# A nanobody against the helix and strands of a DUF6950 protein

The nanobody covered a surface of its target, a DUF6950 domain-containing protein, where a helix lies beside short strands and their flanking loops. All structures and effects on binding described here were computed, and none was measured.

Target sequence: MTQPSELSRAEQLQAFIMAVEGKPVEWGRDDCTAWAADWVTEITGKEVPRLGSYSTLDEAHTIIDEAGGLDVLWSMALAPLSIYETPFEPQLGDVGIVNTSRLGHVGVIFAQDGVALWRSFQGTALIRPRARDIVKVWALPA

Starting nanobody: QVQLVESGGGLVQVGGSLRLSCVVSGSILGLYVVGWYRQAPGKRREMVADIFSDGSADYAGSVKGRFTISRDNAKKTSYLQMNNVKPEDTGVYYCRLTNVFDYWGQGTQVTVSS

A model of the two together, with the target as the first chain:
Amino acid sequence: MTQPSELSRAEQLQAFIMAVEGKPVEWGRDDCTAWAADWVTEITGKEVPRLGSYSTLDEAHTIIDEAGGLDVLWSMALAPLSIYETPFEPQLGDVGIVNTSRLGHVGVIFAQDGVALWRSFQGTALIRPRARDIVKVWALPA
Amino acid sequence: QVQLVESGGGLVQVGGSLRLSCVVSGSILGLYVVGWYRQAPGKRREMVADIFSDGSADYAGSVKGRFTISRDNAKKTSYLQMNNVKPEDTGVYYCRLTNVFDYWGQGTQVTVSS
């Protein structure tokens, strides 16, 4: 019987995405940043530091603004875990930040061919961002 | 388990029309992009059109205004309506579904004759 650790990266990501399908987002628990952090933990086994306590989007924006940007926060959280930025095309399972017209910078998990998903109000949302809209990518170990 | 089957290809005269269909069998979980791609002999496979779950679509510049992509989620089918075809539209047309997984059909030949 196949154990969860024997699933392919794609199979693990699909299960991870479907676990939040149809669920209202809980700010501070499974928003786009927390969701991506949970994915990093799922794949690497490493604890990713959280932004602290917040329960609304406005509170999250305040934390992000005071730190100087979402990319600054993610760099601070991921570098001590030896998870580094990459200049190359995103690979399935990599995490990153994309600039969206409606929500600004959002944390995403990349799937095939540059498709990106983020935790939305009722599950996930999917786009294929243009290269200019990809703010930063961190490569997860294979 | 997931299979994509294209149909509707064949011979069409310059300036004519043709409709390609892509039927999905099996279960696909979550959101996905449906795309149509084509490959002429000796050339790289190129994007023709993409359509997202919300119905928004993108087109290659060479087909914009002549081709229309659509999808019927209830029938698990995508269509590529090709109007005013040109000789450069000749090639094998592939249906593609993309999310966490990447699925390709086997292709259907379109040949534009003068």
């Amino acid at each position: 019987m196949t154990q969860p650790s024997e699933l392919s990266r794609a199979e693990q990501l699909q299960a991870f995405i479907m676990a939040v399908e149809g669920k209202p987002v809980e700010w501070g628990r499974d928003d786009c940043t927390a969701w991506a952090a949970d994915w990093v933990t799922e794949i690497t086994g490493k604890e990713v530091p959280r932004l602290g306590s917040y329960s609304t989007l406005d509170e999250a924006h305040t934390i992000i603004d005071e730190a100087g940007g979402l990319d600054v926060l993610w760099s601070m959280a991921l570098a001590p875990l030896s998870i580094y930025e990459t200049p190359f095309e995103p690979q399935l399972g990599d995490v990153g930040i994309v600039n969206t017209s409606r929500l600004g910078h959002v944390g995403v998990i990349f799937a095939q061919d540059g498709v990106a998903l983020w935790r939305s109000f009722q599950g996930t949302a999917l786009i294929r961002p243009r290269a200019r809209d990809i703010v930063k990518v961190w490569a997860l170990p294979a | 388990q997931v299979q994509l089957v294209e149909s509707g290809g064949g011979l069409v005269q310059v300036g004519g029309s043709l409709r390609l269909s892509c039927v999905v069998s099996g279960s696909i979980l979550g959101l996905y992009v449906v795309g149509w791609y084509r490959q002429a002999p000796g050339k790289r496979r190129e994007m023709v059109a993409d359509i997202f779950s919300d119905g928004s679509a993108d087109y290659a510049g060479s087909v914009k205004g002549r081709f229309t992509i659509s999808r019927d989620n209830a029938k698990k089918t995508s269509y590529l309506q090709m109007n005013n075809v040109k000789p450069e539209d000749t090639g094998v047309y592939y249906c593609r579904l993309t999310n966490v997984f990447d699925y390709w059909g086997q292709g259907t030949q379109v040949t534009v004759s003068s």

Numbering is sequential along each chain and follows no antibody scheme. At the start, the binder's Leu29, Val100 and Phe101 lay against the helix, while its Leu31 and Phe52 met the strand around target Leu126. Salt bridges joined binder Asp50 to target Arg128 and binder Arg96 to target Asp113.

## The charged loops and neighbouring strands

In trial 1, Gly30Glu with Asp50Phe was predicted to disfavour binding strongly. Gly30 had only grazed target Met18, whereas Asp50 had paired with target Arg128. Phenylalanine cannot replace that salt bridge, but the variant had no reliable pose, and either change could have been responsible.

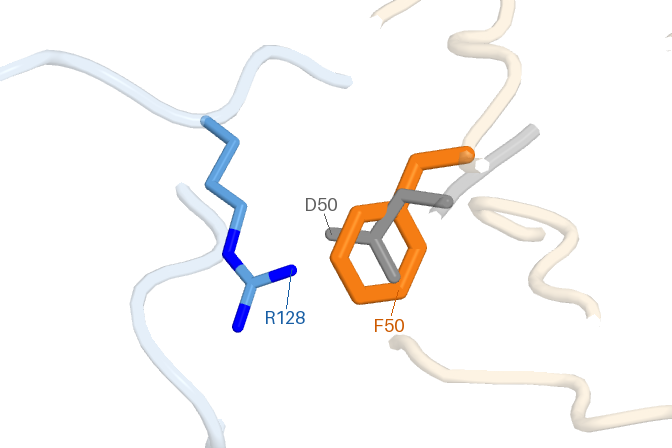
Asp50Phe beside target Arg128, with the old side chain gray, the new one orange and the target blue. In every panel, a dashed line is a polar contact in that particular model; the description keeps to bonds found in a majority of the models.

With Thr98Asn in trial 2, predicted affinity fell. The threonine had rested against target Gln112, and the variant could not be placed with confidence. Asparagine may have fitted this version of the interface less well.

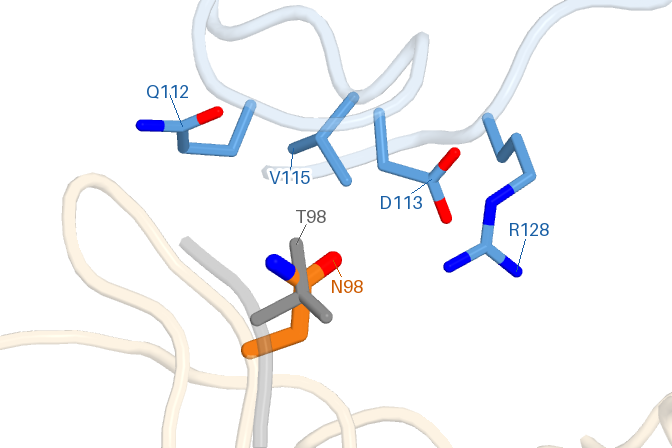
Thr98Asn with target Gln112, Asp113, Val115 and Arg128.

Trial 3, Arg96Tyr, was predicted to give a far poorer binder than the working design, still the starting sequence. Arg96 had lain against target Asp113 and formed a salt bridge with it, despite the nearby positive charge of target Arg128. Losing that bridge probably outweighed any relief from repulsion.

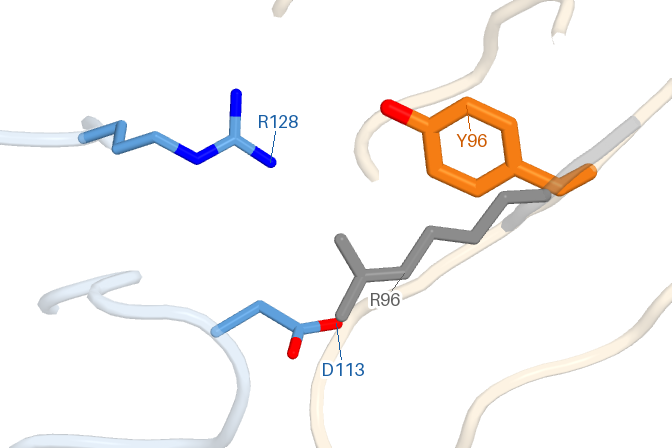
Arg96Tyr with target Asp113 and Arg128.

With Val33Thr in trial 4, the nanobody ranked far below the working design in predicted binding. Val33 had only brushed target Leu126 and Arg128, so its contacts hardly explained the loss. Perhaps a hydroxyl was poorly tolerated where a methyl had been.

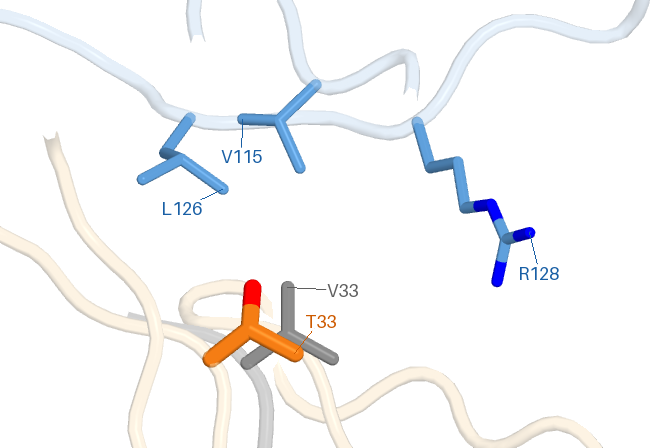
Val33Thr with target Val115, Leu126 and Arg128.

Thr98Glu, in trial 5, greatly destabilized the modelled complex. No dependable pose showed what replaced the threonine's contact with target Gln112. The longer, acidic side chain may have been crowded or repelled by target Asp113.

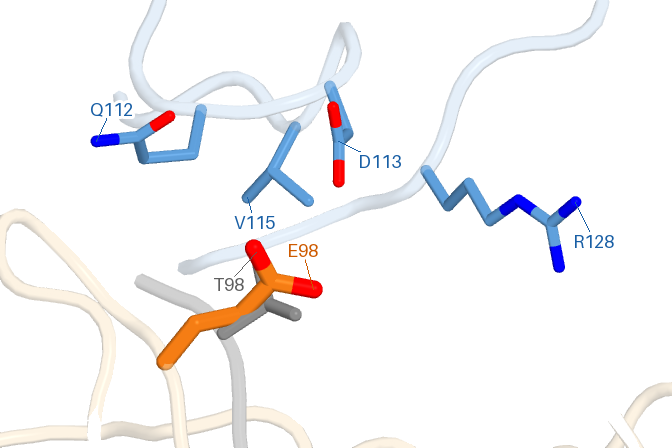
Thr98Glu with target Gln112, Asp113, Val115 and Arg128.

Under Thr98Gly in trial 6, the computed interaction was strongly disfavoured. Glycine removed the side chain that had met target Gln112. It may also have loosened CDR3, where binder Asn99 had made a backbone hydrogen bond to the same glutamine.

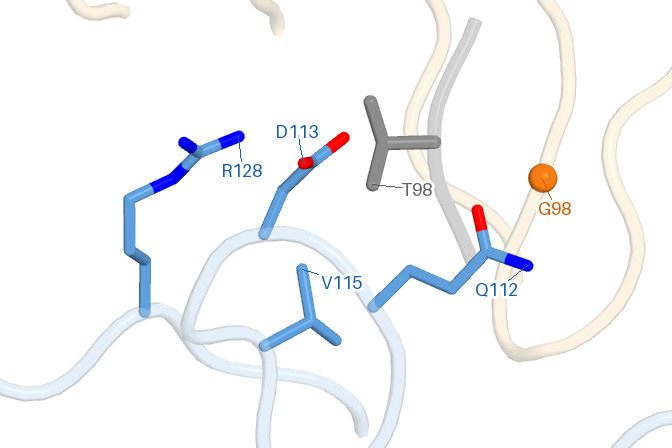
Thr98Gly with target Gln112, Asp113, Val115 and Arg128.

## CDR1 and the base of CDR3

In trial 7, Leu31Phe sharply lowered the expected affinity. Leu31 had sat against target Ala125 and Leu126. The change kept the position hydrophobic, so I suspect the ring's size or shape, though there was no trustworthy pose to check.

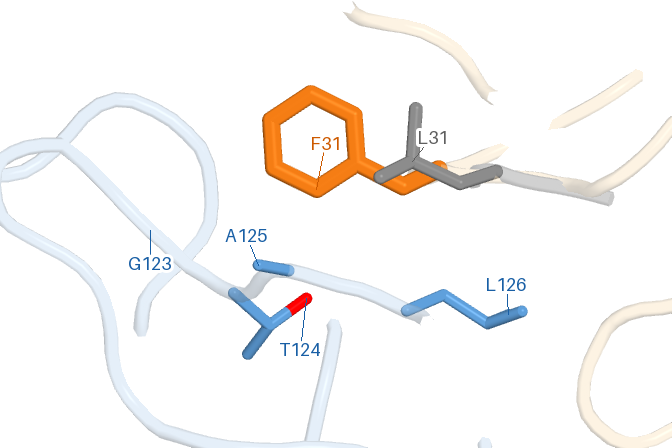
Leu31Phe with target Gly123, Thr124, Ala125 and Leu126.

Tyr32Lys, in trial 8, was predicted to leave a much poorer binder than the working design. The tyrosine had scarcely reached target Leu126, so direct contact did not account for the result. Its ring may have supported the nanobody's own loops.

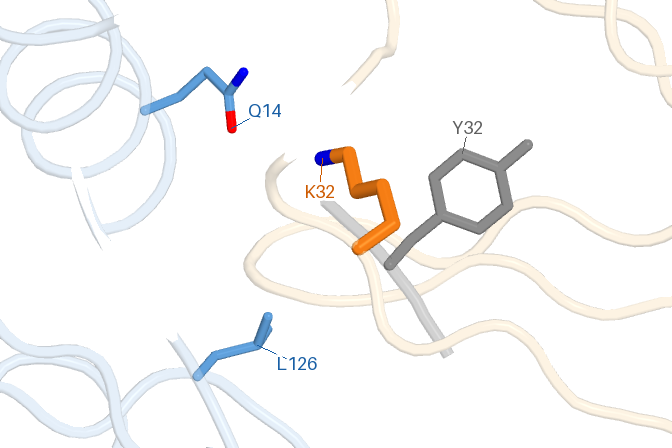
Tyr32Lys with target Gln14 and Leu126.

Trial 9 combined Leu29His and Thr98Ser, and its predicted binding ranked far below the working design's. Leu29 had covered target Gln14 and Met18, and Thr98 had met target Gln112. Both replacements reduced nonpolar character at a contact, but their effects could not be separated.

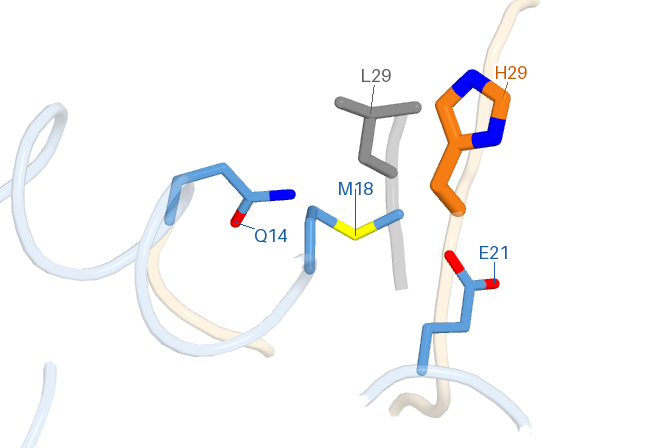
Leu29His with target Gln14, Met18 and Glu21.

In trial 10, Thr98Lys severely destabilized the predicted complex, leaving no credible pose. Lysine may have been too long for the threonine's place against target Gln112, or too near target Arg128. Since glutamate and glycine had also fared badly, fit seemed a likelier explanation than charge alone.

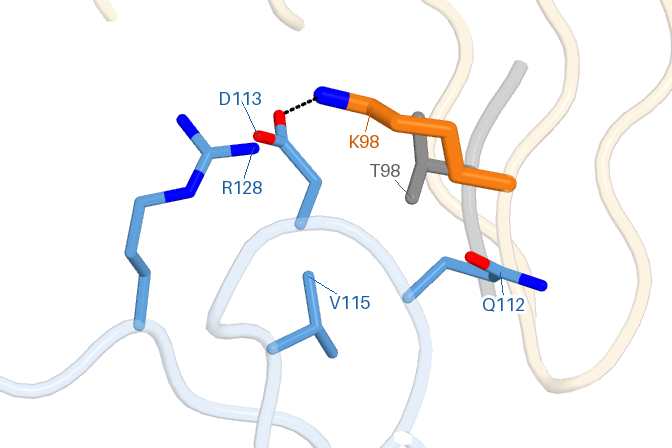
Thr98Lys with target Gln112, Asp113, Val115 and Arg128.

With Tyr32Phe and Arg96Glu in trial 11, binding was computed to be heavily disfavoured. The first removed a hydroxyl from a residue in marginal contact with target Leu126. The second put a negative charge where target Asp113 had found a positive partner. That reversal seemed the likelier cause, although it was not tested alone.

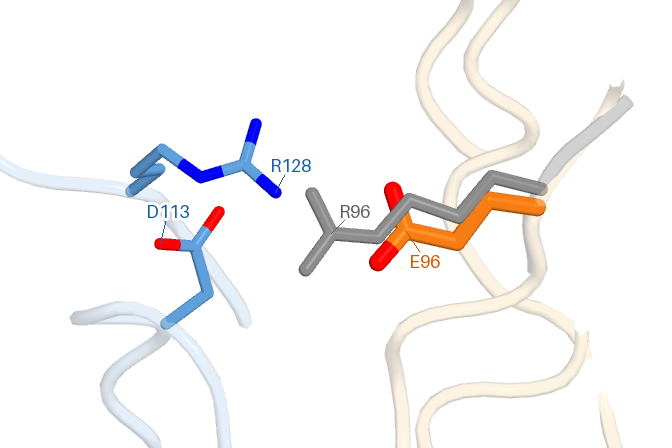
Arg96Glu with target Asp113 and Arg128, the variant laid onto the earlier design's pose.

With Gly30Arg in trial 12, predicted affinity rose. Where glycine had skimmed target Met18, arginine formed a salt bridge with target Glu21. Other contacts shifted too: binder Ile28 settled against Glu21, and binder Val33 against target Val115 and Leu126. Meanwhile binder Leu29 left target Gln14 and Met18, and binder Leu31 left Leu126. The gain may have come from both the charge pair and this rearrangement. The variant became the working design.

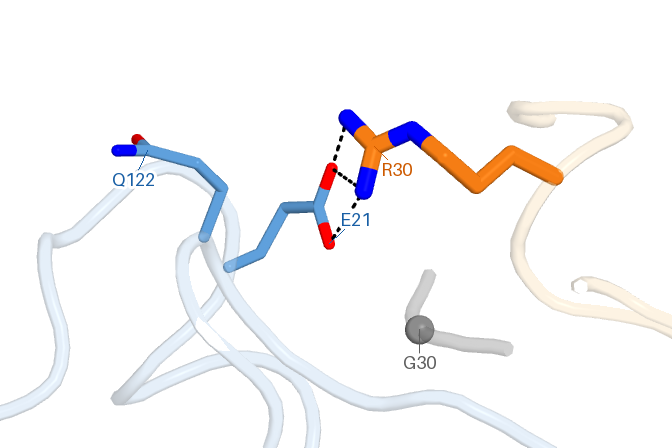
Gly30Arg with target Glu21 and Gln122, the old binder laid onto the new pose.

## Around target Gln112 and the helix

Trial 13 made Thr98Asn in the new working design and was predicted to give a better binder. Threonine had by now been lying against target Gln112 and Val115, and asparagine instead formed a hydrogen bond with target Arg128. The same change had lost ground in trial 2, so the rearrangement that came with Arg30 presumably put the amide within useful reach. It was carried forward.

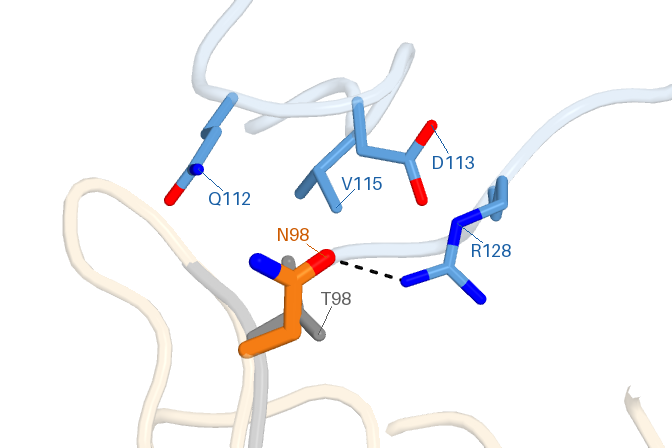
Thr98Asn with target Gln112, Asp113, Val115 and Arg128.

With Ile28Lys and Phe101Tyr in trial 14, the nanobody ranked above the working design in modelled binding. Lys28 turned a packing contact with target Glu21 into a salt bridge. Tyr101 stayed against target Gln14 but gave up the phenylalanine's contacts with target Ala10 and Glu11. New hydrogen bonds also joined binder Arg30 to the backbone of target Thr124, and binder Asn98 to target Gln112. Neither change could be credited alone, and both were kept.

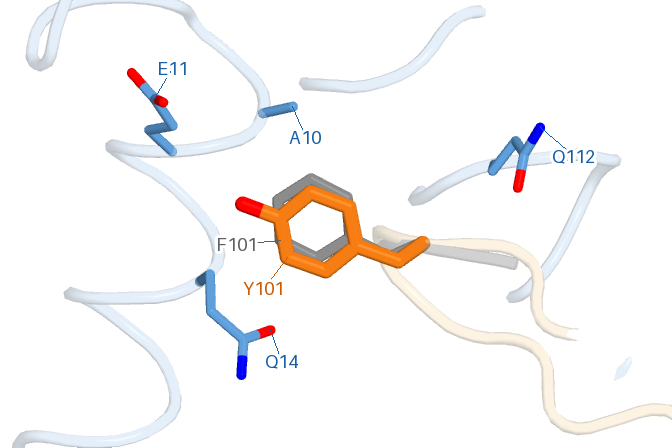
Phe101Tyr with target Ala10, Glu11, Gln14 and Gln112.

In trial 15, Asn98Gly with Val100Phe greatly destabilized the computed complex, and no convincing pose emerged. Glycine could not make the asparagine's hydrogen bonds to target Gln112 and Arg128. Phenylalanine may have overfilled the valine's place against target Ala10, Leu13 and Gln14. Either could have explained the loss, and neither was kept.

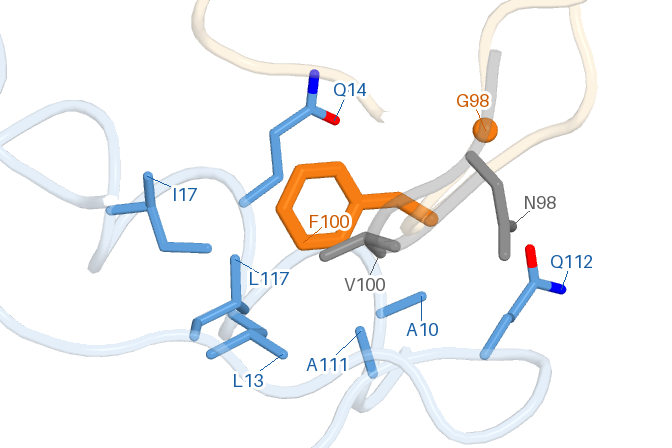
Val100Phe and Asn98Gly with target Ala10, Leu13, Gln14, Ile17, Ala111, Gln112 and Leu117.

## The CDR2 edge

Under Asp54Leu in trial 16, the predicted interaction was essentially unaffected. The aspartate had made only glancing contact with target Arg102, while leucine lay against target Ala125. The added packing apparently brought little net benefit, and the working design retained Asp54.

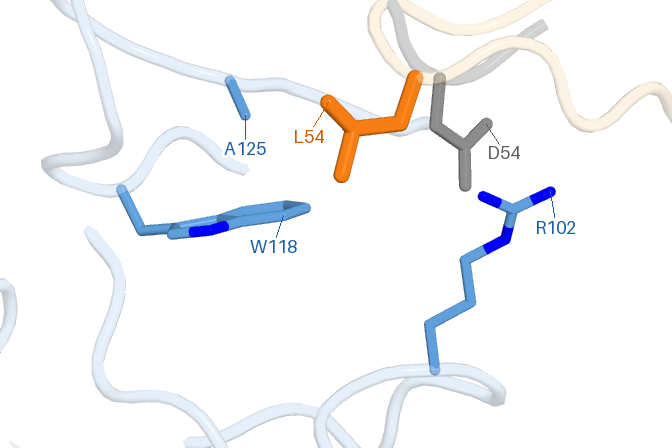
Asp54Leu with target Arg102, Trp118 and Ala125.

## The whole interface

The best design was that of trial 14, carrying Ile28Lys, Gly30Arg, Thr98Asn and Phe101Tyr. It was predicted to bind far better than the starting nanobody, and its interface was modelled with confidence.

Final nanobody: QVQLVESGGGLVQVGGSLRLSCVVSGSKLRLYVVGWYRQAPGKRREMVADIFSDGSADYAGSVKGRFTISRDNAKKTSYLQMNNVKPEDTGVYYCRLNNVYDYWGQGTQVTVSS

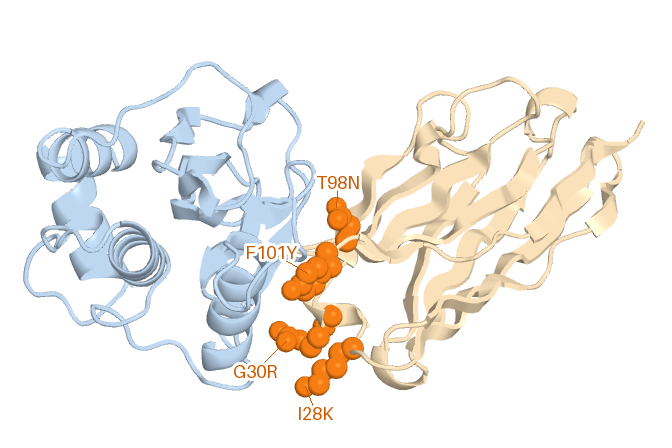
The final complex, with the target pale blue, the binder pale orange and the side chains that differ from the start as orange spheres.

The predictions favoured a binder that answered the target's charges: Lys28 and Arg30 facing target Glu21, Arg96 facing target Asp113, and Asp50 facing target Arg128. At binder position 98 they favoured a compact polar side chain, threonine at first and asparagine once Arg30 was present. That asparagine ultimately linked target Gln112 and Arg128.

Around these polar contacts, the favoured design kept aliphatic side chains: Leu31, now against target Met18, Val33 on the strands, and Val100 on the helix. Its aromatic Phe52 covered target Ile127 and Arg128, and its Tyr101 covered target Gln14. Backbone hydrogen bonds tied binder Ser53 to target Leu126 and binder Asn99 to target Gln112.

In the starting nanobody, the predictions argued against giving up Arg96, placing a charge or glycine at 98, or introducing phenylalanine at 31, lysine at 32 or threonine at 33. Phenylalanine at 50 or 100 was disfavoured too, though each was tested only alongside another change. Such preferences can depend on the surrounding contacts, so a rejected change may deserve another trial once those have shifted.